The target is the STAS domain of the multidomain regulatory protein Rv1364c from Mycobacterium tuberculosis.

Target sequence: IDSEFVSLVESGRIVVRGDVDSTTAATLDRQIAVESRSGIAPVTIDLSAVTHLGSAGVGALAAACDRARKQGTECVLVAPPGSPAHHVLSLVQLPVVGADTEDIFAQE

Starting binder: PSEEEEDEMLREWLRDDPGMPAEELKEIIRRAVPYEEWSPEQKRRIRRMFEIIDEVEEERRRQ

Structure prediction before any mutation:
């Protein structure tokens, strides 16, 4: 998958760019479900390039996390502190990390 | 930020995004973290969040 809105960087890692709202959320949900095989495979969703995250986008991300939890896998949402996605996810209590696992360890 | 600042940030986010129905958004939030794992502090904050979601939806219906 490679588009202006969503790209597959490597197996299990999706980069999302631009607005995640009612017009794009279904595309995001579908791409996450395909890559994670509906929660059977772990996935990392990089939201650092997201410019706006609306409620429909939160819904798509929460559904992905819910599917992973039910399957015992991980769905990791990554967004830098101060970014629009990090702000929204923190407000709605959806777990988000400031960088992927490698970057977090390097900062300690 | 203070609870008052967080409440206002949430209202701004909701107002800027006419998104999904309030009951659907609340259900998404309920599913995100199992209720059994919530501390009393988290329960209070989530209840306040749901109040704000309802308030903003009511404002929209009046307009």
């Amino acid at each position: 998958i490679d588009s202006e809105f969503v790209s597959l960087v490597e197996s299990g890692r999706i980069v999302v760019r631009g607005d995640v709202d009612s017009t794009t959320a279904a595309t995001l949900d579908r791409q996450i479900a395909v890559e994670s095989r509906s929660g059977i495979a772990p996935v990392t969703i990089d939201l650092s390039a997201v410019t706006h995250l609306g409620s429909a986008g939160v819904g798509a991300l929460a559904a992905a996390c819910d599917r992973a939890r039910k399957q015992g896998t991980e769905c990791v949402l990554v967004a830098p502190p101060g970014s629009p996605a990090h702000h929204v996810l923190s407000l709605v209590q959806l777990p988000v990390v400031g960088a992927d696992t490698e970057d977090i360890f390097a900062q300690e | 930020p203070s609870e008052e600042e967080e409440d206002e940030m949430l209202r701004e986010w909701l107002r800027d995004d006419p998104g999904m129905p309030a009951e659907e958004l609340k259900e998404i939030i309920r599913r995100a973290v199992p209720y059994e794992e919530w501390s009393p502090e988290q329960k209070r904050r989530i209840r306040r969040m749901f109040e704000i979601i309802d308030e903003v939806e009511e404002e929209r219906r009046r307009q």

All structures and outcomes here are computed predictions, with no measured affinity behind any ranking.

## Design 1: M9E, W13A, M20I, M49L

With M9E, W13A, M20I and M49L, the binder ranks lower than the starting sequence, which remains our reference. Binder Trp13 normally hydrogen-bonds to the backbone of target Leu53 and covers Gly54, Ser55, Val58, Val88 and Val92, a surface alanine hardly reaches. Binder Glu9 gains a hydrogen bond to target His87 but leaves Leu91, binder Ile20 loses a backbone hydrogen bond to target Ser55, and binder Leu49 stays on target Val92. Losing the indole is probably the main cost, though it is not tested alone.

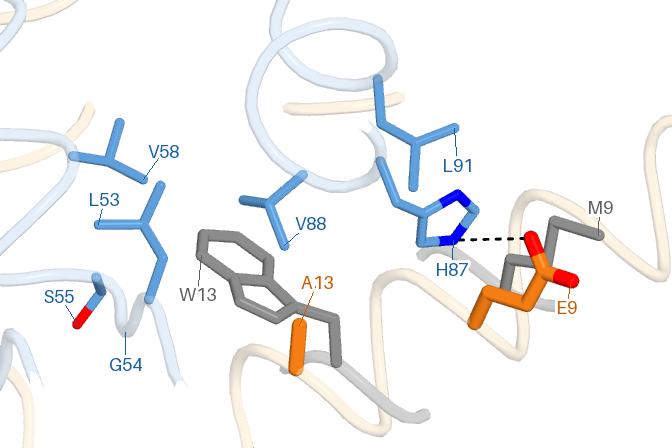
W13A and M9E near target Leu53, Val58, His87 and Val88, with old side chains gray, new ones orange and target residues blue. In every panel, a dashed line is a polar contact in that particular model; the text goes by what most predictions agree on, which may be fewer bonds.

## Design 2: Y35R

Y35R is predicted to be neutral and is not kept. Neither tyrosine nor arginine at this binder loop position holds a steady contact with the target here, which may explain the indifference.

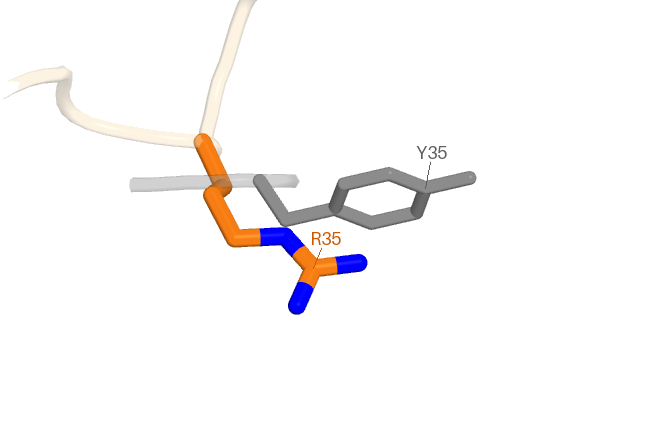
Y35R, with no target residue near enough to draw.

## Design 3: D17L, I29W, R45S, M49I

The predicted effect of D17L, I29W, R45S and M49I is strongly negative. In the reference, binder Asp17 hydrogen-bonds from its loop to both the backbone and side chain of target Ser55, which a leucine side chain cannot do. Binder Ile29 and Met49 lie by target Val92, and binder Arg45 brushes target Gln93. The variant cannot be placed reliably on the target, so lost hydrogen bonds and crowding by tryptophan are only guesses at the cause.

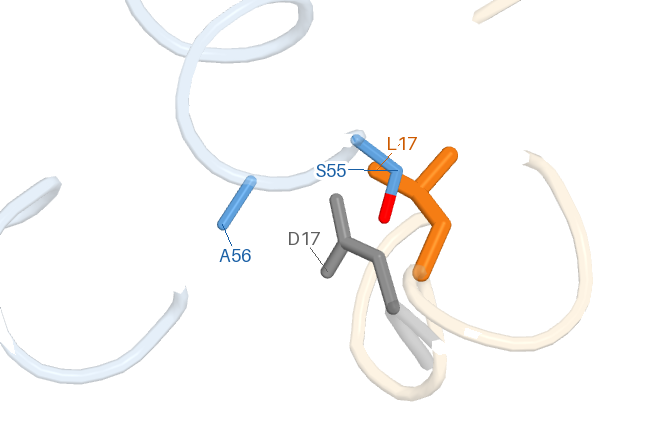
D17L near target Ser55 and Ala56, with the old binder superimposed on the new pose.

## Design 4: I28R, Y35R, W38F, Q42K

Combining I28R, Y35R, W38F and Q42K is predicted to be beneficial, and this becomes the reference. In the binder's second helix, Ile28 simply rests on target Gly59. Arginine keeps that contact and adds a hydrogen bond to the glycine's backbone, which has no side chain to shield it. In the third helix, binder Lys42 makes a new hydrogen bond to target Gln93, while binder positions 35 and 38 remain unengaged. The two new bonds plausibly help, but their contributions cannot be separated.

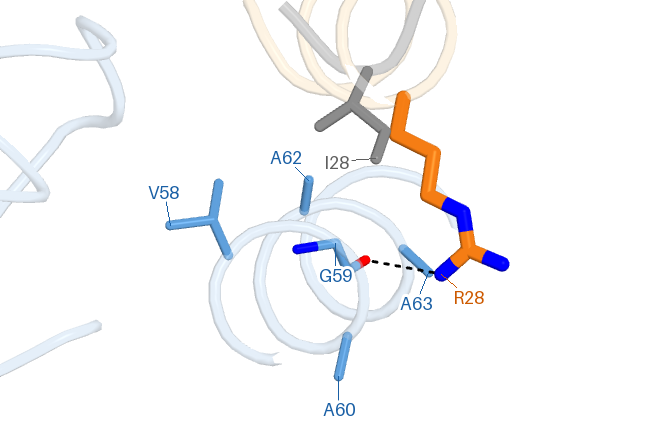
I28R beside target Val58, Gly59, Ala60, Ala62 and Ala63.

## Design 5: W13I, K26R

The W13I and K26R pair ranks lower. Binder position 26 has no stable target contact with either residue, so suspicion falls on position 13 in the first helix. Isoleucine still meets target Gly54 and Val88, but gives up Ser55, Val58, Val92 and the hydrogen bond to Leu53. Together with design 1, this suggests that the site rewards tryptophan's breadth and ring NH beyond simple hydrophobicity.

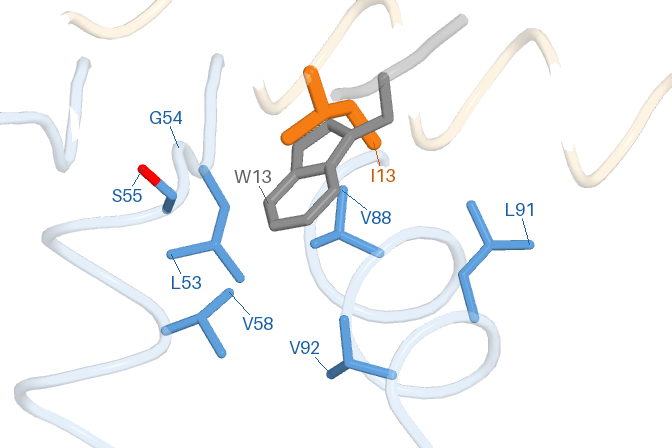
W13I among target Leu53, Gly54, Ser55, Val58, Val88 and Val92.

## Design 6: I29L, I46S

For I29L with I46S, the predicted effect is positive, and both enter the reference. Binder Ile29 only grazes target Ala62 and Val92, whereas leucine, branching farther from the backbone, settles against target Val92 and Leu94. Binder Ser46 replaces a nonpolar contact with target Gln93 by a hydrogen bond. Each seems a better chemical match for its neighbors, and either could account for the gain.

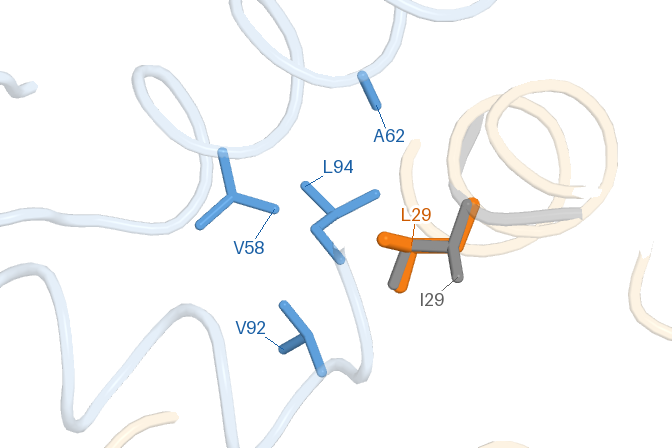
I29L near target Val58, Ala62, Val92 and Leu94.

## Design 7: R28D, L29M

R28D together with L29M ranks far lower. Binder Asp28 loses the hydrogen bond to target Gly59 and the packing against Gly59 and Ala63. A short carboxylate cannot donate to a backbone carbonyl and is costly to bury beside alanines. Binder Met29 retains target Val92 and Leu94 and adds Val58, so the aspartate is the likelier cause.

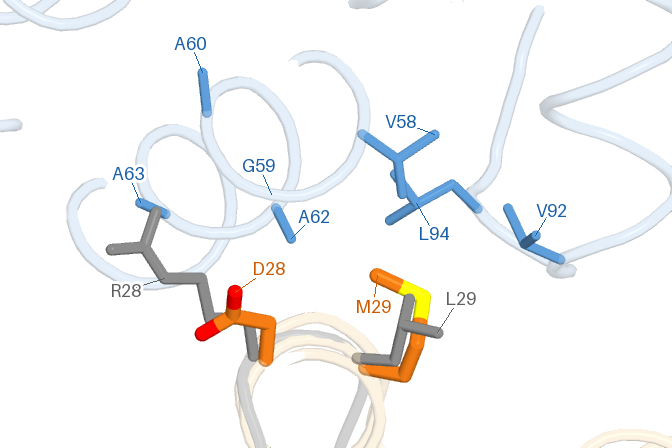
R28D and L29M with target Val58, Gly59, Ala63, Val92 and Leu94.

## Design 8: P34Q, R35Q

The loop substitutions P34Q and R35Q leave the ranking about level, so the reference stands. Binder Gln34 lies against target Arg69 as proline does. In the current reference, binder Arg35 hydrogen-bonds to target Gln93 and the backbone of Val92. Glutamine loses both bonds at no evident cost, perhaps because water competes well for these groups.

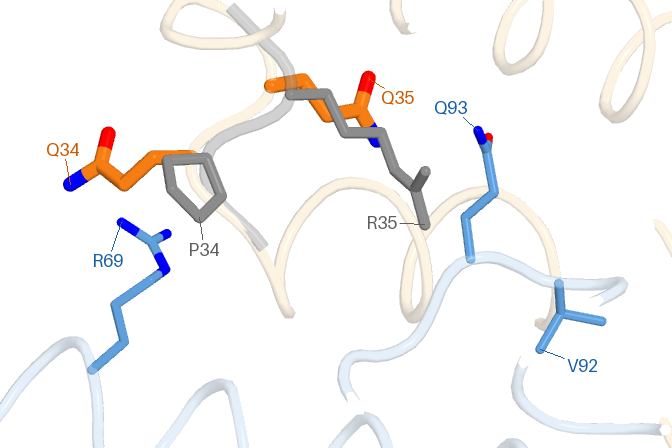
P34Q and R35Q near target Arg69, Val92 and Gln93.

## Design 9: P34K, R45L

P34K and R45L have a neutral predicted effect and are not carried forward. Binder Lys34 still leans on target Arg69 despite their like charges, suggesting a tolerant position. Binder Leu45 gains a hydrogen bond to target Gln93, but through its backbone, which says little for the leucine side chain.

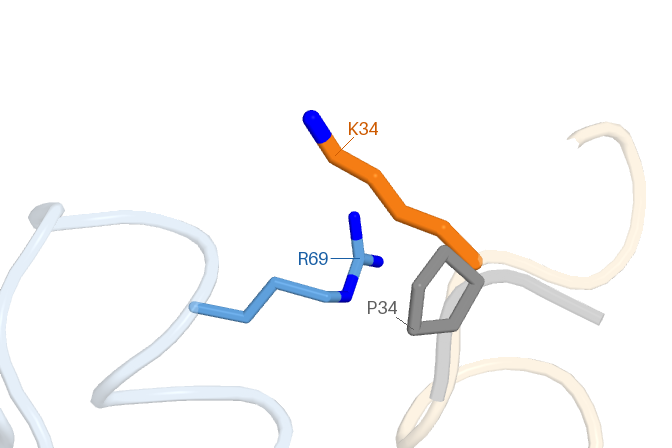
P34K next to target Arg69.

## Design 10: M9S, D17H, A32I, R35I

A design carrying M9S, D17H, A32I and R35I ranks alongside the reference without replacing it. Binder Ile32 extends beyond target Ala62 to Cys65, Asp66 and Leu94. Meanwhile, binder Ser9 keeps target Leu91 but loses His87, and binder His17 and Ile35 both disengage. Gains may offset losses, or none of these contacts may matter much.

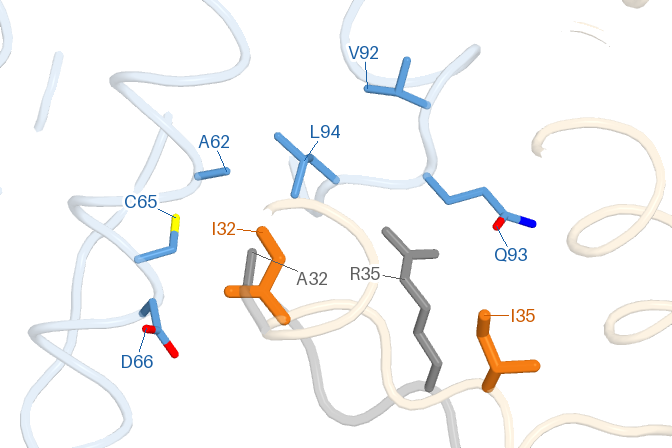
A32I and R35I with target Ala62, Cys65, Asp66, Val92, Gln93 and Leu94.

## Design 11: E6I

On its own, E6I ranks higher and joins the reference. In the binder's first helix, both glutamate and isoleucine only skim target Leu91, so the local contacts do not explain the gain. Removing a charge beside a hydrophobic residue may help. Farther away, binder Phe38 and the backbone of Lys42 pick up contacts with target Gln93.

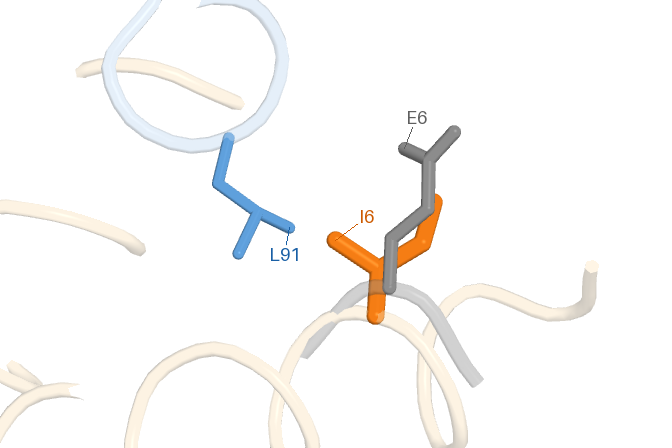
E6I beside target Leu91.

## Design 12: D17Q

The predicted effect of D17Q is neutral, and aspartate stays. Binder Asp17 here touches target Gly54 and uses its own backbone to hydrogen-bond to target Ser55. Glutamine bonds to target His52 instead, apparently an even exchange.

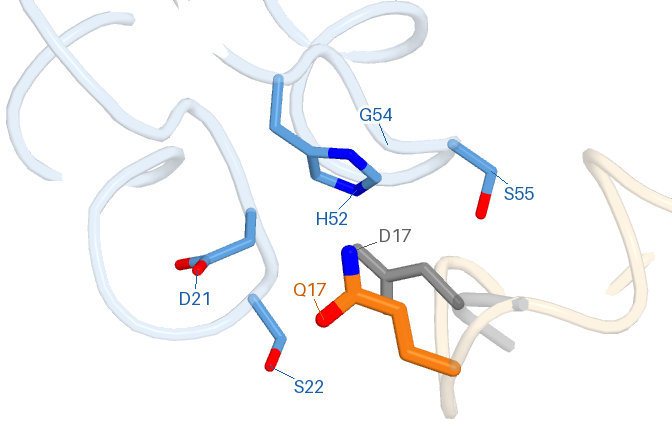
D17Q near target Asp21, Ser22, His52, Gly54 and Ser55.

## Design 13: R28S, A32Y, R35Y, K42N

Together, R28S, A32Y, R35Y and K42N are predicted to be deleterious. Binder Tyr32 spreads over target Cys65, Asp66, Arg69 and Leu94, while binder Tyr35 and Asn42 preserve hydrogen bonds to target Val92 and Gln93, respectively. Binder Ser28, however, loses arginine's hold on target Gly59 and Ala63, echoing design 7. That is a likely cause, although binder Leu29 also parts from target Leu94, possibly displaced by the bulk at binder position 32.

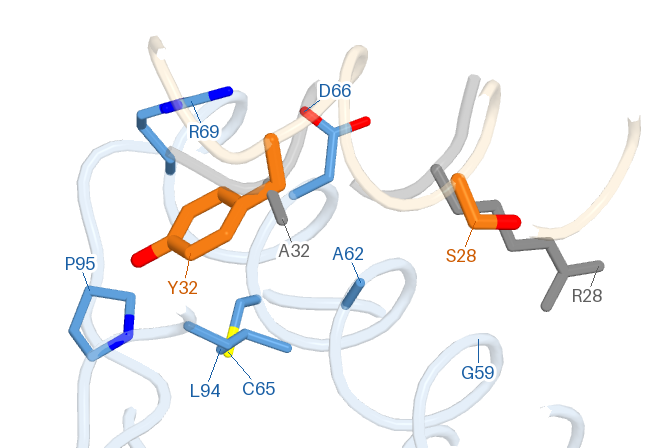
R28S and A32Y with target Gly59, Ala62, Cys65, Asp66, Arg69 and Leu94.

## Design 14: D16H

D16H ranks about the same as the reference and is set aside. At the end of the binder's first helix, either side chain makes only glancing contact with target His52, consistent with a peripheral role.

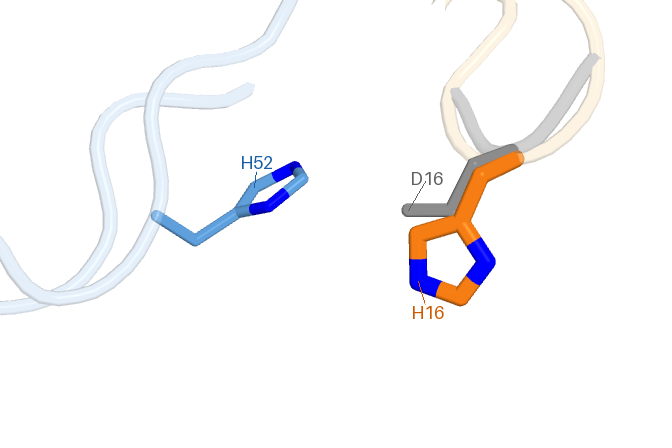
D16H next to target His52.

## Design 15: L25F

L25F is predicted to be neutral, leaving the reference unchanged. In the second helix, binder Leu25 lightly touches target Ser55, Val58 and Gly59, and phenylalanine sits more fully against the first two. Binder Lys42 also gains a salt bridge to target Asp103, while binder Arg28 loses target Ala63. The contacts do not reveal why these additions bring no benefit.

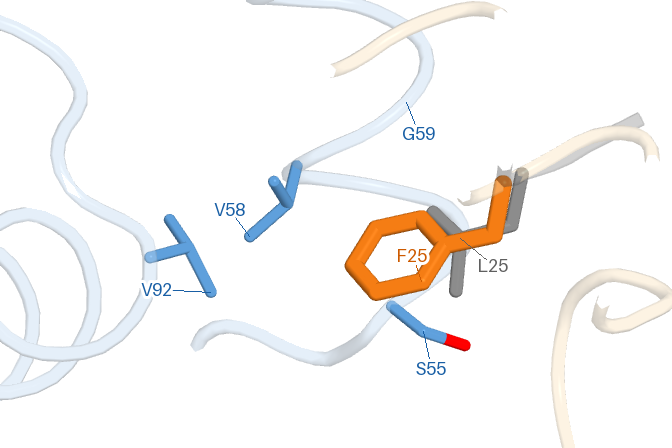
L25F near target Ser55, Val58, Gly59 and Val92.

## What the predictions favor

The best overall is design 11, which carries E6I, I28R, I29L, Y35R, W38F, Q42K and I46S. It ranks far higher than the start, and its interface is predicted with confidence.

Final binder: PSEEEIDEMLREWLRDDPGMPAEELKERLRRAVPREEFSPEKKRRSRRMFEIIDEVEEERRRQ

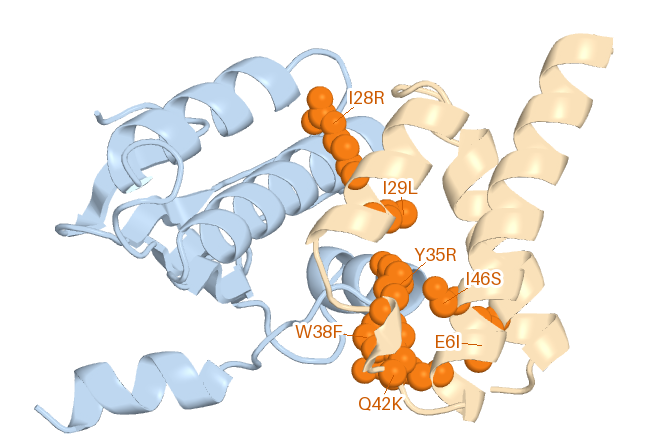
The final complex, with the target pale blue, the binder pale orange and side chains that differ from the start as orange spheres.

The predictions favor a binder that covers the target's hydrophobic helical surface and hydrogen-bonds to the exposed backbone nearby. Two binder positions appear to carry the interface, though neither is varied alone. Position 13 wants a broad aromatic donor, tryptophan, spanning target Val58, Val88 and Val92 while reaching Leu53. Binder position 28 wants a long donor, arginine, lying over target Gly59 and Ala63.

Around these, the favored binder has leucine at 29 against target Val92 and Leu94, and polar residues at binder positions 42 and 46 near target Gln93. Isoleucine in place of glutamate at binder position 6 is the only gain traced to a single substitution. Binder positions 16, 34 and 35 are tolerant, and 17 accepts glutamine or histidine, while extra bulk at 25 or 32 shows no clear advantage.

The things to avoid in the binder are smaller aliphatic residues at 13, short or acidic residues at 28, and the combination of D17L, I29W, R45S and M49I.